# Shaping a minibinder for a NIPSNAP domain protein

The target was a NIPSNAP domain-containing protein from Alphaproteobacteria, possibly just one domain of it. Its binding site lay mostly on two helical stretches, rich in alanine and leucine, with polar residues nearby.

Target sequence: MPHYQTELYSAKPAWLALSRQGRQQFFTAIGSAMPALSALGVELITFGKVDQSKLHAASQTFFAVWRCPDATALEALVSGIAQSGWHEYFDTINAGGKGTDFAGHLTQLGEAA

Starting minibinder, 91 residues: SEEEEKKKLLEEFKRFFEEALKEGNKMLLYFLLAILYFKFDKKEKERIKEIMRKHGMSEEQIKAFIEGKRKGVSVKQVIKILKEVLEELSQ

Computed backbone of the complex, before any changes:
Amino acid sequence: MPHYQTELYSAKPAWLALSRQGRQQFFTAIGSAMPALSALGVELITFGKVDQSKLHAASQTFFAVWRCPDATALEALVSGIAQSGWHEYFDTINAGGKGTDFAGHLTQLGEAA
Amino acid sequence: SEEEEKKKLLEEFKRFFEEALKEGNKMLLYFLLAILYFKFDKKEKERIKEIMRKHGMSEEQIKAFIEGKRKGVSVKQVIKILKEVLEELSQ
Repeated sequence: MPHYQTELYSAKPAWLALSRQGRQQFFTAIGSAMPALSALGVELITFGKVDQSKLHAASQTFFAVWRCPDATALEALVSGIAQSGWHEYFDTINAGGKGTDFAGHLTQLGEAA
Repeated sequence: SEEEEKKKLLEEFKRFFEEALKEGNKMLLYFLLAILYFKFDKKEKERIKEIMRKHGMSEEQIKAFIEGKRKGVSVKQVIKILKEVLEELSQ
């Protein structure tokens, strides 16, 4: 059963103060970690800038969406991102969990206590 | 099989570990240990924590590392832990 992780994030002062070379070094390090995530079956589906002009848009600047094959891969992704130093540079809100279909989600909403 | 998939995964992680050592990629070493810990079952997680203790991590450091914080754990410690974890869990 696939699990999904949505990230919403904005740059922190430490990122804004980082030189062009420092940012590039961080990007190179992140890129080096992607094959290990792929070996776990973790897929980066997409990412981009939040469209702030839409009704109820998030205040965060960026988003990313990941797909994981199971709960352990999702937990590994969250832990790996933390160990990368990501949170020193980006304030991040996570929304992750087990995916379902439309009918299953309506059931979840209908049973909310 | 699940055993064959785990063995193949560990062989891939040995290669990632060797590449990280060769390139001096400290971040990747911390990253690899974190994702290995969470990929394996409860029994294997307990064994990984024993190896962490063996190489000088305190209980506070182990808890912090699992929560995504390094808390003074050196890359030298991570290297020793990863090497032993990969060797032991591959058997």

The binder rested its first two helices against this site, while its fourth helix and an adjoining loop reached the target's Gln83. Each trial mutated the best design so far, called the parent sequence. All structures and binding effects here are model predictions, not experimental findings.

## Trial 1: Positions 8, 31 and 35

By the model's reckoning, arginine in place of Lys8, with methionines in place of Phe31 and Ile35, made a stronger binder than the starting design. In the second helix, Met31 kept the target's Ala33 and Gly80 but traded Leu37 for Ser84. Met35 picked up Leu37 and released Ala76, while position 8 had no lasting contact before or after. Flexible methionines may have suited this surface of small residues, though no mutation was tested alone. This variant became the parent sequence.

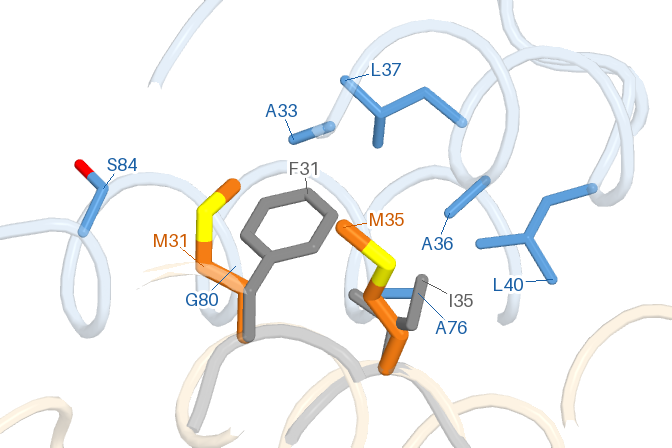
Methionines in place of Phe31 and Ile35 near target Ala33, Leu37, Leu40 and Ser84, with old side chains gray, new ones orange and target residues blue. In every panel, a dashed line is a polar contact in that particular model; the text counts only contacts that most of the models share.

## Trial 2: Positions 30, 65 and 70

Next came leucine in place of Tyr30, tyrosine in place of Phe65 and glutamate in place of Arg70, giving a predicted looser binder than the parent sequence. Positions 30 and 65 met the target's Gln83 much as before. Glu70, however, lost arginine's hydrogen bond to the Gln83 backbone, which a carboxylate cannot donate.

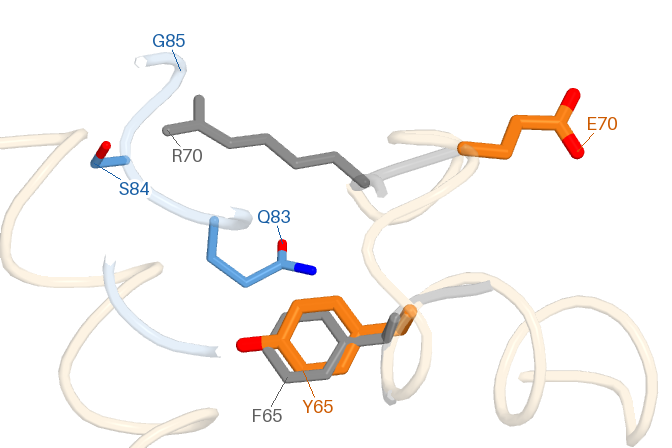
Tyrosine in place of Phe65 and glutamate in place of Arg70, beside target Gln83, Ser84 and Gly85.

## Trial 3: Positions 16, 31 and 35

My read of the prediction for asparagine in place of Phe16, phenylalanine in place of Met31 and valine in place of Met35: probably a large loss in affinity. From the first helix, Phe16 had covered the target's Pro35, Ala36 and Ala39, whereas Asn16 only grazed the first two. Phe31 regained the target's Leu37 but left Ser84, and Val35 swapped Ala36 and Leu37 for Ala76. Reduced hydrophobic coverage was a plausible cause.

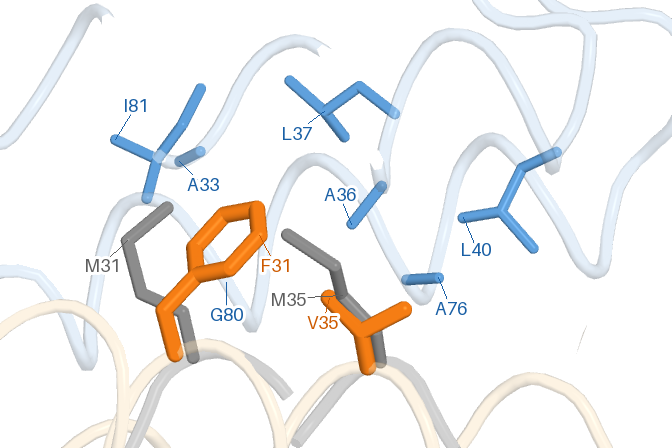
Phenylalanine in place of Met31 and valine in place of Met35, near target Ala33, Leu37, Leu40 and Ala76.

## Trial 4: Positions 9, 27 and 65

Within the binder, methionine in place of Leu9, histidine in place of Met27 and alanine in place of Phe65 decreased predicted affinity. Met9 lost the target's Ala39, and Ala65 kept its backbone hydrogen bond to Gln83 without packing there. His27 gave up the target's Ile30 and hydrogen-bonded to the Ser84 backbone, apparently too little compensation.

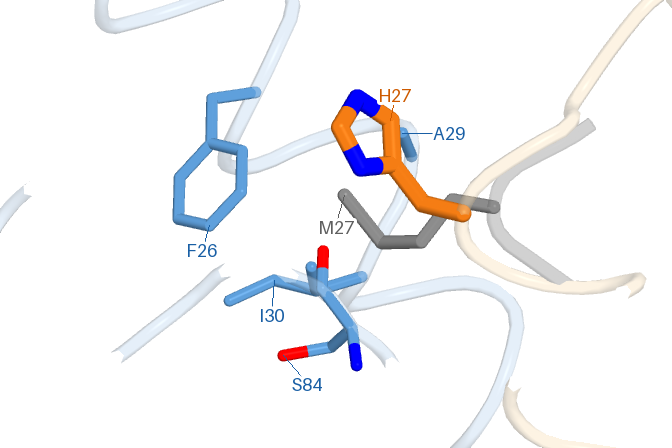
Histidine in place of Met27, with target Phe26, Ala29, Ile30 and Ser84.

## Trial 5: Positions 30, 31 and 65

As modelled, serine in place of Tyr30, histidine in place of Met31 and leucine in place of Phe65 made a far weaker binder. It could not be placed reliably, leaving its contacts unknown. Polar histidine may have been a poor match for the target's Ala33 and Gly80.

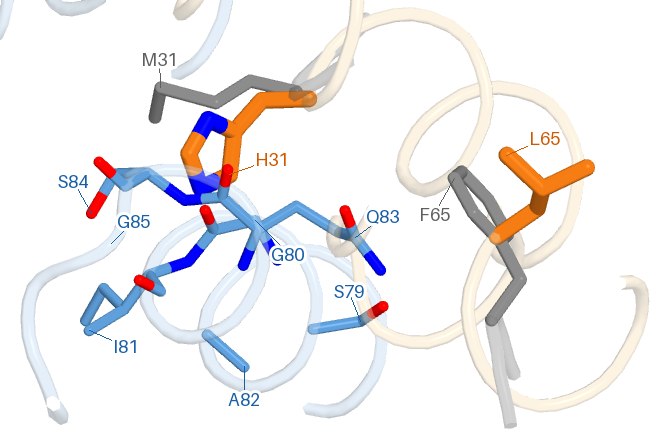
Histidine in place of Met31 and leucine in place of Phe65, laid onto the earlier design's pose near target Gly80, Gln83 and Ser84.

## Trial 6: Positions 13, 35 and 65

With tyrosines in place of Phe13 and Phe65 and isoleucine in place of Met35, the binder was predicted to be about as tight as the parent sequence. Tyr13 left the target's Leu40 for Ala36, hydrogen-bonding to its backbone, while Ile35 retained only Leu40. Tyr65 preserved the hold on Gln83. Gains and losses may have cancelled, and the parent sequence stayed.

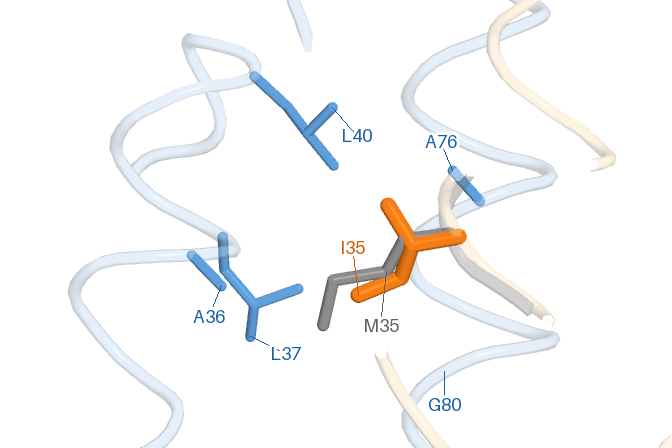
Isoleucine in place of Met35, near target Ala36, Leu37 and Leu40.

## Trial 7: Positions 25, 32 and 38

For aspartate in place of Asn25, arginine in place of Leu32 and glutamine in place of Phe38, the modelling pointed to a steep drop in affinity. No dependable binding geometry emerged. Previously, Asn25 had hydrogen-bonded to the target's Ser32, Leu32 had brushed Ala36, and Phe38 had spanned Glu75, Ala76 and Ser79. Any of the replacements could have been responsible.

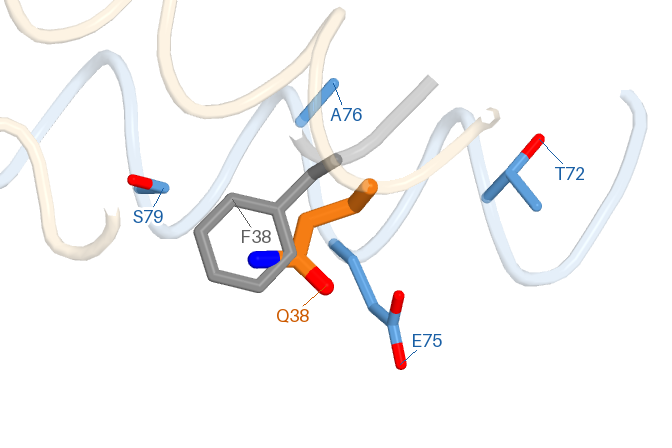
Glutamine in place of Phe38, laid onto the earlier design's pose beside target Glu75, Ala76 and Ser79.

## Trial 8: Positions 16, 31 and 70

Putting arginine in place of Phe16, leucine in place of Met31 and histidine in place of Arg70 sharply decreased computed affinity. Arg16 missed the target's Ala39, and Leu31 moved off Ala33 and Gly80 toward Gln83. His70 still hydrogen-bonded to the target's Gln83, so lost packing seemed the likelier explanation.

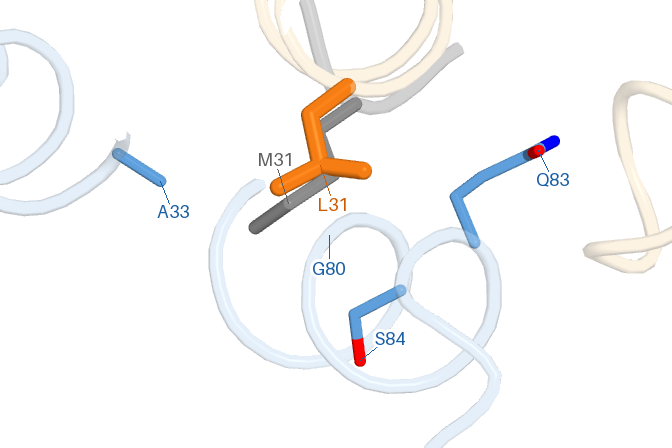
Leucine in place of Met31, with target Ala33, Gly80, Gln83 and Ser84.

## Trial 9: Positions 12, 34 and 38

By the model's estimate, asparagines in place of Glu12 and Ala34, plus glutamate in place of Phe38, gave a much weaker binder. Position 12 remained peripheral, and Asn34 added a hydrogen bond to the target's Ser79. Glu38 lost Ser79 and brought its negative charge close to the target's Glu75, probably causing repulsion.

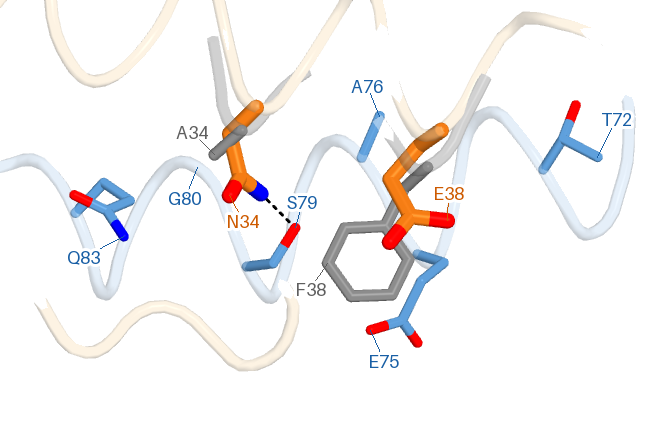
Glutamate in place of Phe38 and asparagine in place of Ala34, near target Glu75, Ser79 and Gln83.

## Trial 10: Positions 16, 30 and 31

This trial evaluated tyrosine in place of Phe16 and phenylalanines in place of Tyr30 and Met31, and predicted binding was far looser. Tyr16 lost the target's Ala39, Phe31 again exchanged Ser84 for Leu37, and Phe30 still only skimmed Gln83. The binder's Lys39 also lost its salt bridge to the target's Asp70 and hydrogen bond to Thr72, suggesting a wider shift in fit.

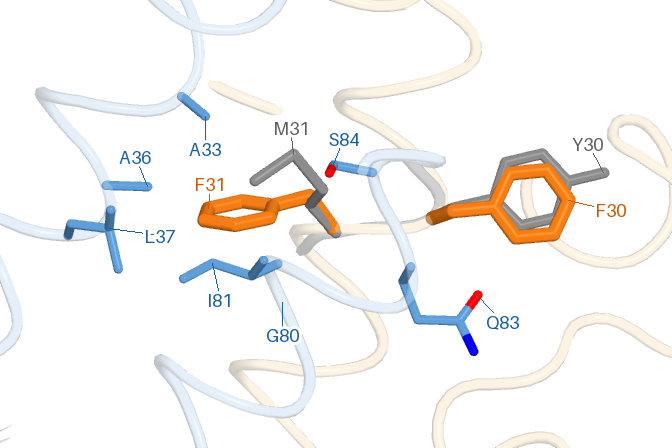
Phenylalanines in place of Met31 and Tyr30, near target Ala33, Leu37, Gly80 and Gln83.

## Trial 11: Positions 13, 34 and 38

My reading of the model on tryptophan in place of Phe13, methionine in place of Ala34 and leucine in place of Phe38: probably much lower affinity. Trp13 added the target's Ala36, Met34 found no new partners, and Leu38 fell short of Ser79. The binder's Leu9 and Met35 also lost packing, perhaps displaced by the added bulk.

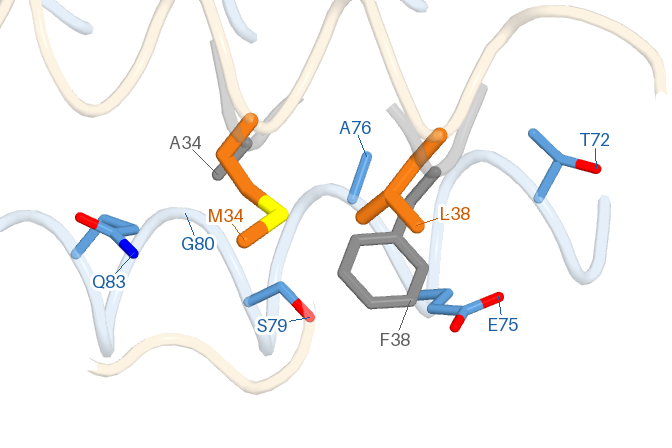
Leucine in place of Phe38 and methionine in place of Ala34, beside target Glu75, Ala76, Ser79 and Gln83.

## Trial 12: Positions 38, 65 and 70

Introducing isoleucine in place of Phe38, leucine in place of Phe65 and aspartate in place of Arg70 lowered expected affinity. Ile38 also missed the target's Ser79, hinting that the ring's reach mattered. Leu65 kept only its backbone hydrogen bond to the target's Gln83, and Asp70 in the binder had no stable partner.

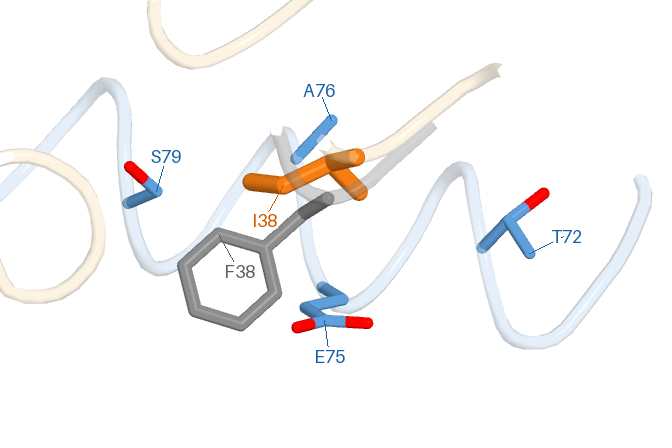
Isoleucine in place of Phe38, with target Glu75, Ala76 and Ser79.

## Trial 13: Positions 16, 31 and 70

According to the model, asparagine in place of Phe16, with phenylalanines in place of Met31 and Arg70, made a far weaker binder. Its placement was too uncertain to read contacts. It shared two mutations with trial 3 and also removed the arginine that had bonded to the target's Gln83.

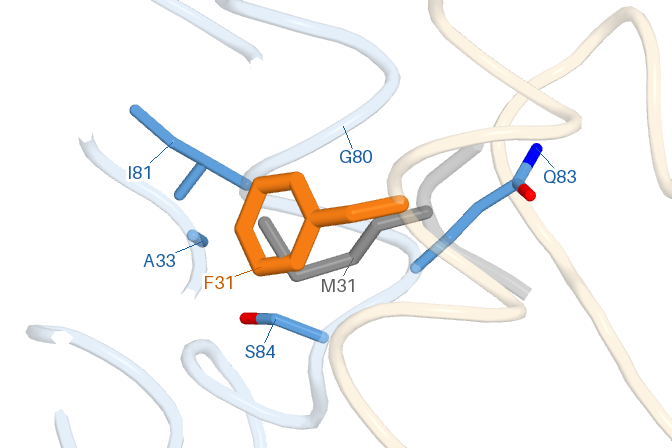
Phenylalanine in place of Met31, near target Ala33, Gly80 and Ser84.

## Trial 14: Positions 38, 65 and 68

The combination of leucine in place of Phe38, asparagine in place of Phe65 and tryptophan in place of Gly68 was computed to bind much more loosely. No trustworthy complex was obtained. Two interface rings were gone, and tryptophan may have crowded a loop where glycine had only grazed the target's Ala82 and Gln83.

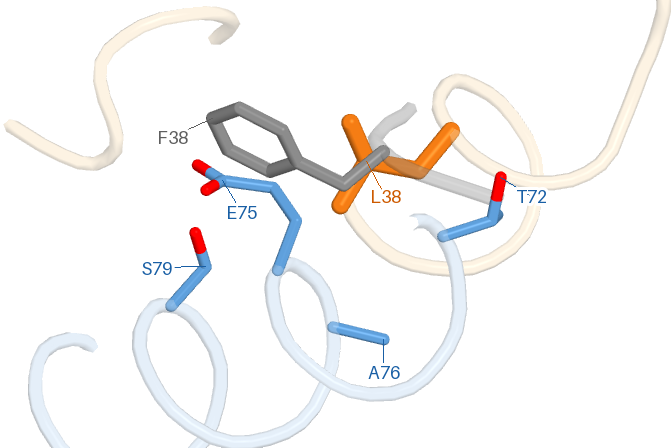
Leucine in place of Phe38, beside target Glu75, Ala76 and Ser79.

## Trial 15: Positions 16, 39 and 70

For tryptophan in place of Phe16, arginine in place of Lys39 and leucine in place of Arg70, the prediction was a large loss of affinity. Arg39 kept the links to the target's Asp70 and Thr72 and exchanged Leu40 for Ala73. Trp16, though larger, lost the target's Ala39, suggesting that shape mattered more than size. Leu70 lay against Gln83 without a hydrogen bond.

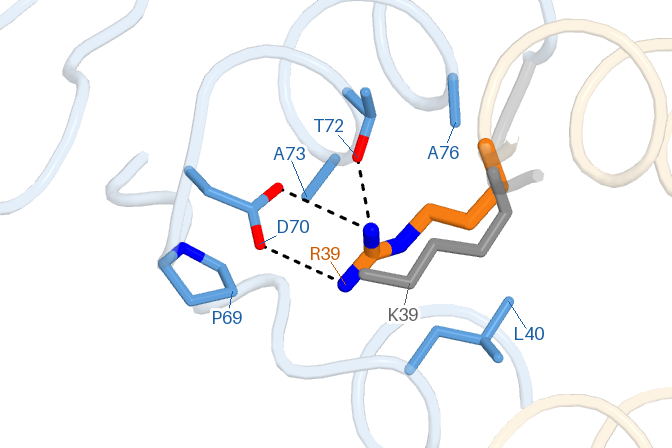
Arginine in place of Lys39, near target Leu40, Asp70, Thr72 and Ala73.

## Trial 16: Positions 27, 30 and 50

Within the binder, isoleucine in place of Met27, arginine in place of Tyr30 and lysine in place of Glu50 increased predicted affinity. Ile27 kept the target's Phe26, Ala29 and Ser84 but lost Ile30, while position 50 stayed out of steady contact. Arg30 packed against the target's Gln83, which tyrosine had only brushed, and the binder's Arg70 settled against Gln83 and Gly85. A snugger fit there may explain the gain, though credit could not be divided. These mutations were kept.

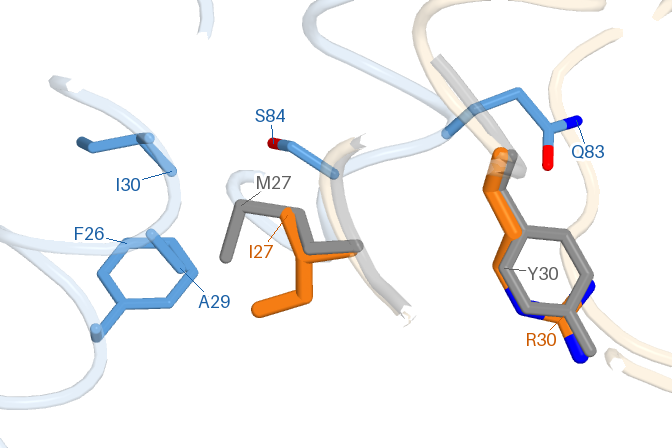
Isoleucine in place of Met27 and arginine in place of Tyr30, near target Phe26, Ala29, Gln83 and Ser84.

## What this target wants

The best design combined the mutations of trials 1 and 16. It had a confidently modelled interface and was predicted to bind far better than the starting design.

Final sequence: SEEEEKKRLLEEFKRFFEEALKEGNKILLRMLLAMLYFKFDKKEKERIKKIMRKHGMSEEQIKAFIEGKRKGVSVKQVIKILKEVLEELSQ

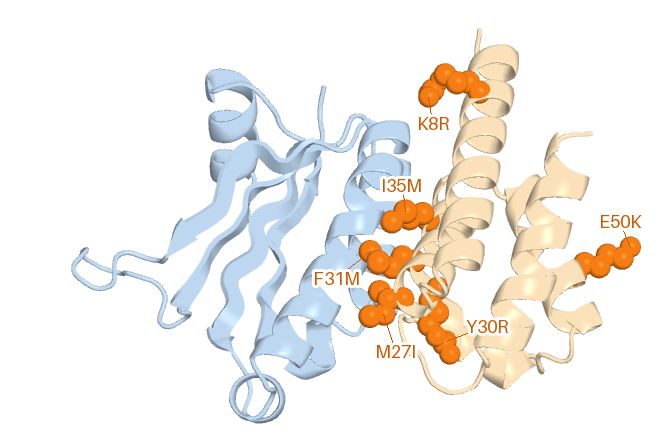
The final complex, with the target pale blue, the binder pale orange and side chains that differ from the start as orange spheres.

Mutations always came in groups, so individual preferences are inferences. The predictions favored a hydrophobic center: binder Leu9, Phe13 and Phe16 over the target's Pro35 to Leu40, Ile27 and Leu28 alongside, and flexible methionines at 31 and 35, although a variant with Ile35 held level. Phenylalanine suited positions 16 and 38, where every replacement with a readable pose lost the target's Ala39 or Ser79, respectively.

Around the target's Gln83, they favored a small Ala34, an aromatic ring at 65, and arginines at 30 and 70. In the final model, binder Arg70 formed a salt bridge with the target's Glu88, binder Lys39 paired with Asp70 and Thr72, and binder Asn25 hydrogen-bonded to Ser32.

The predictions argued against rings or leucine at binder position 31, acids at 38 or 70, and trading nonpolar packing for an extra hydrogen bond.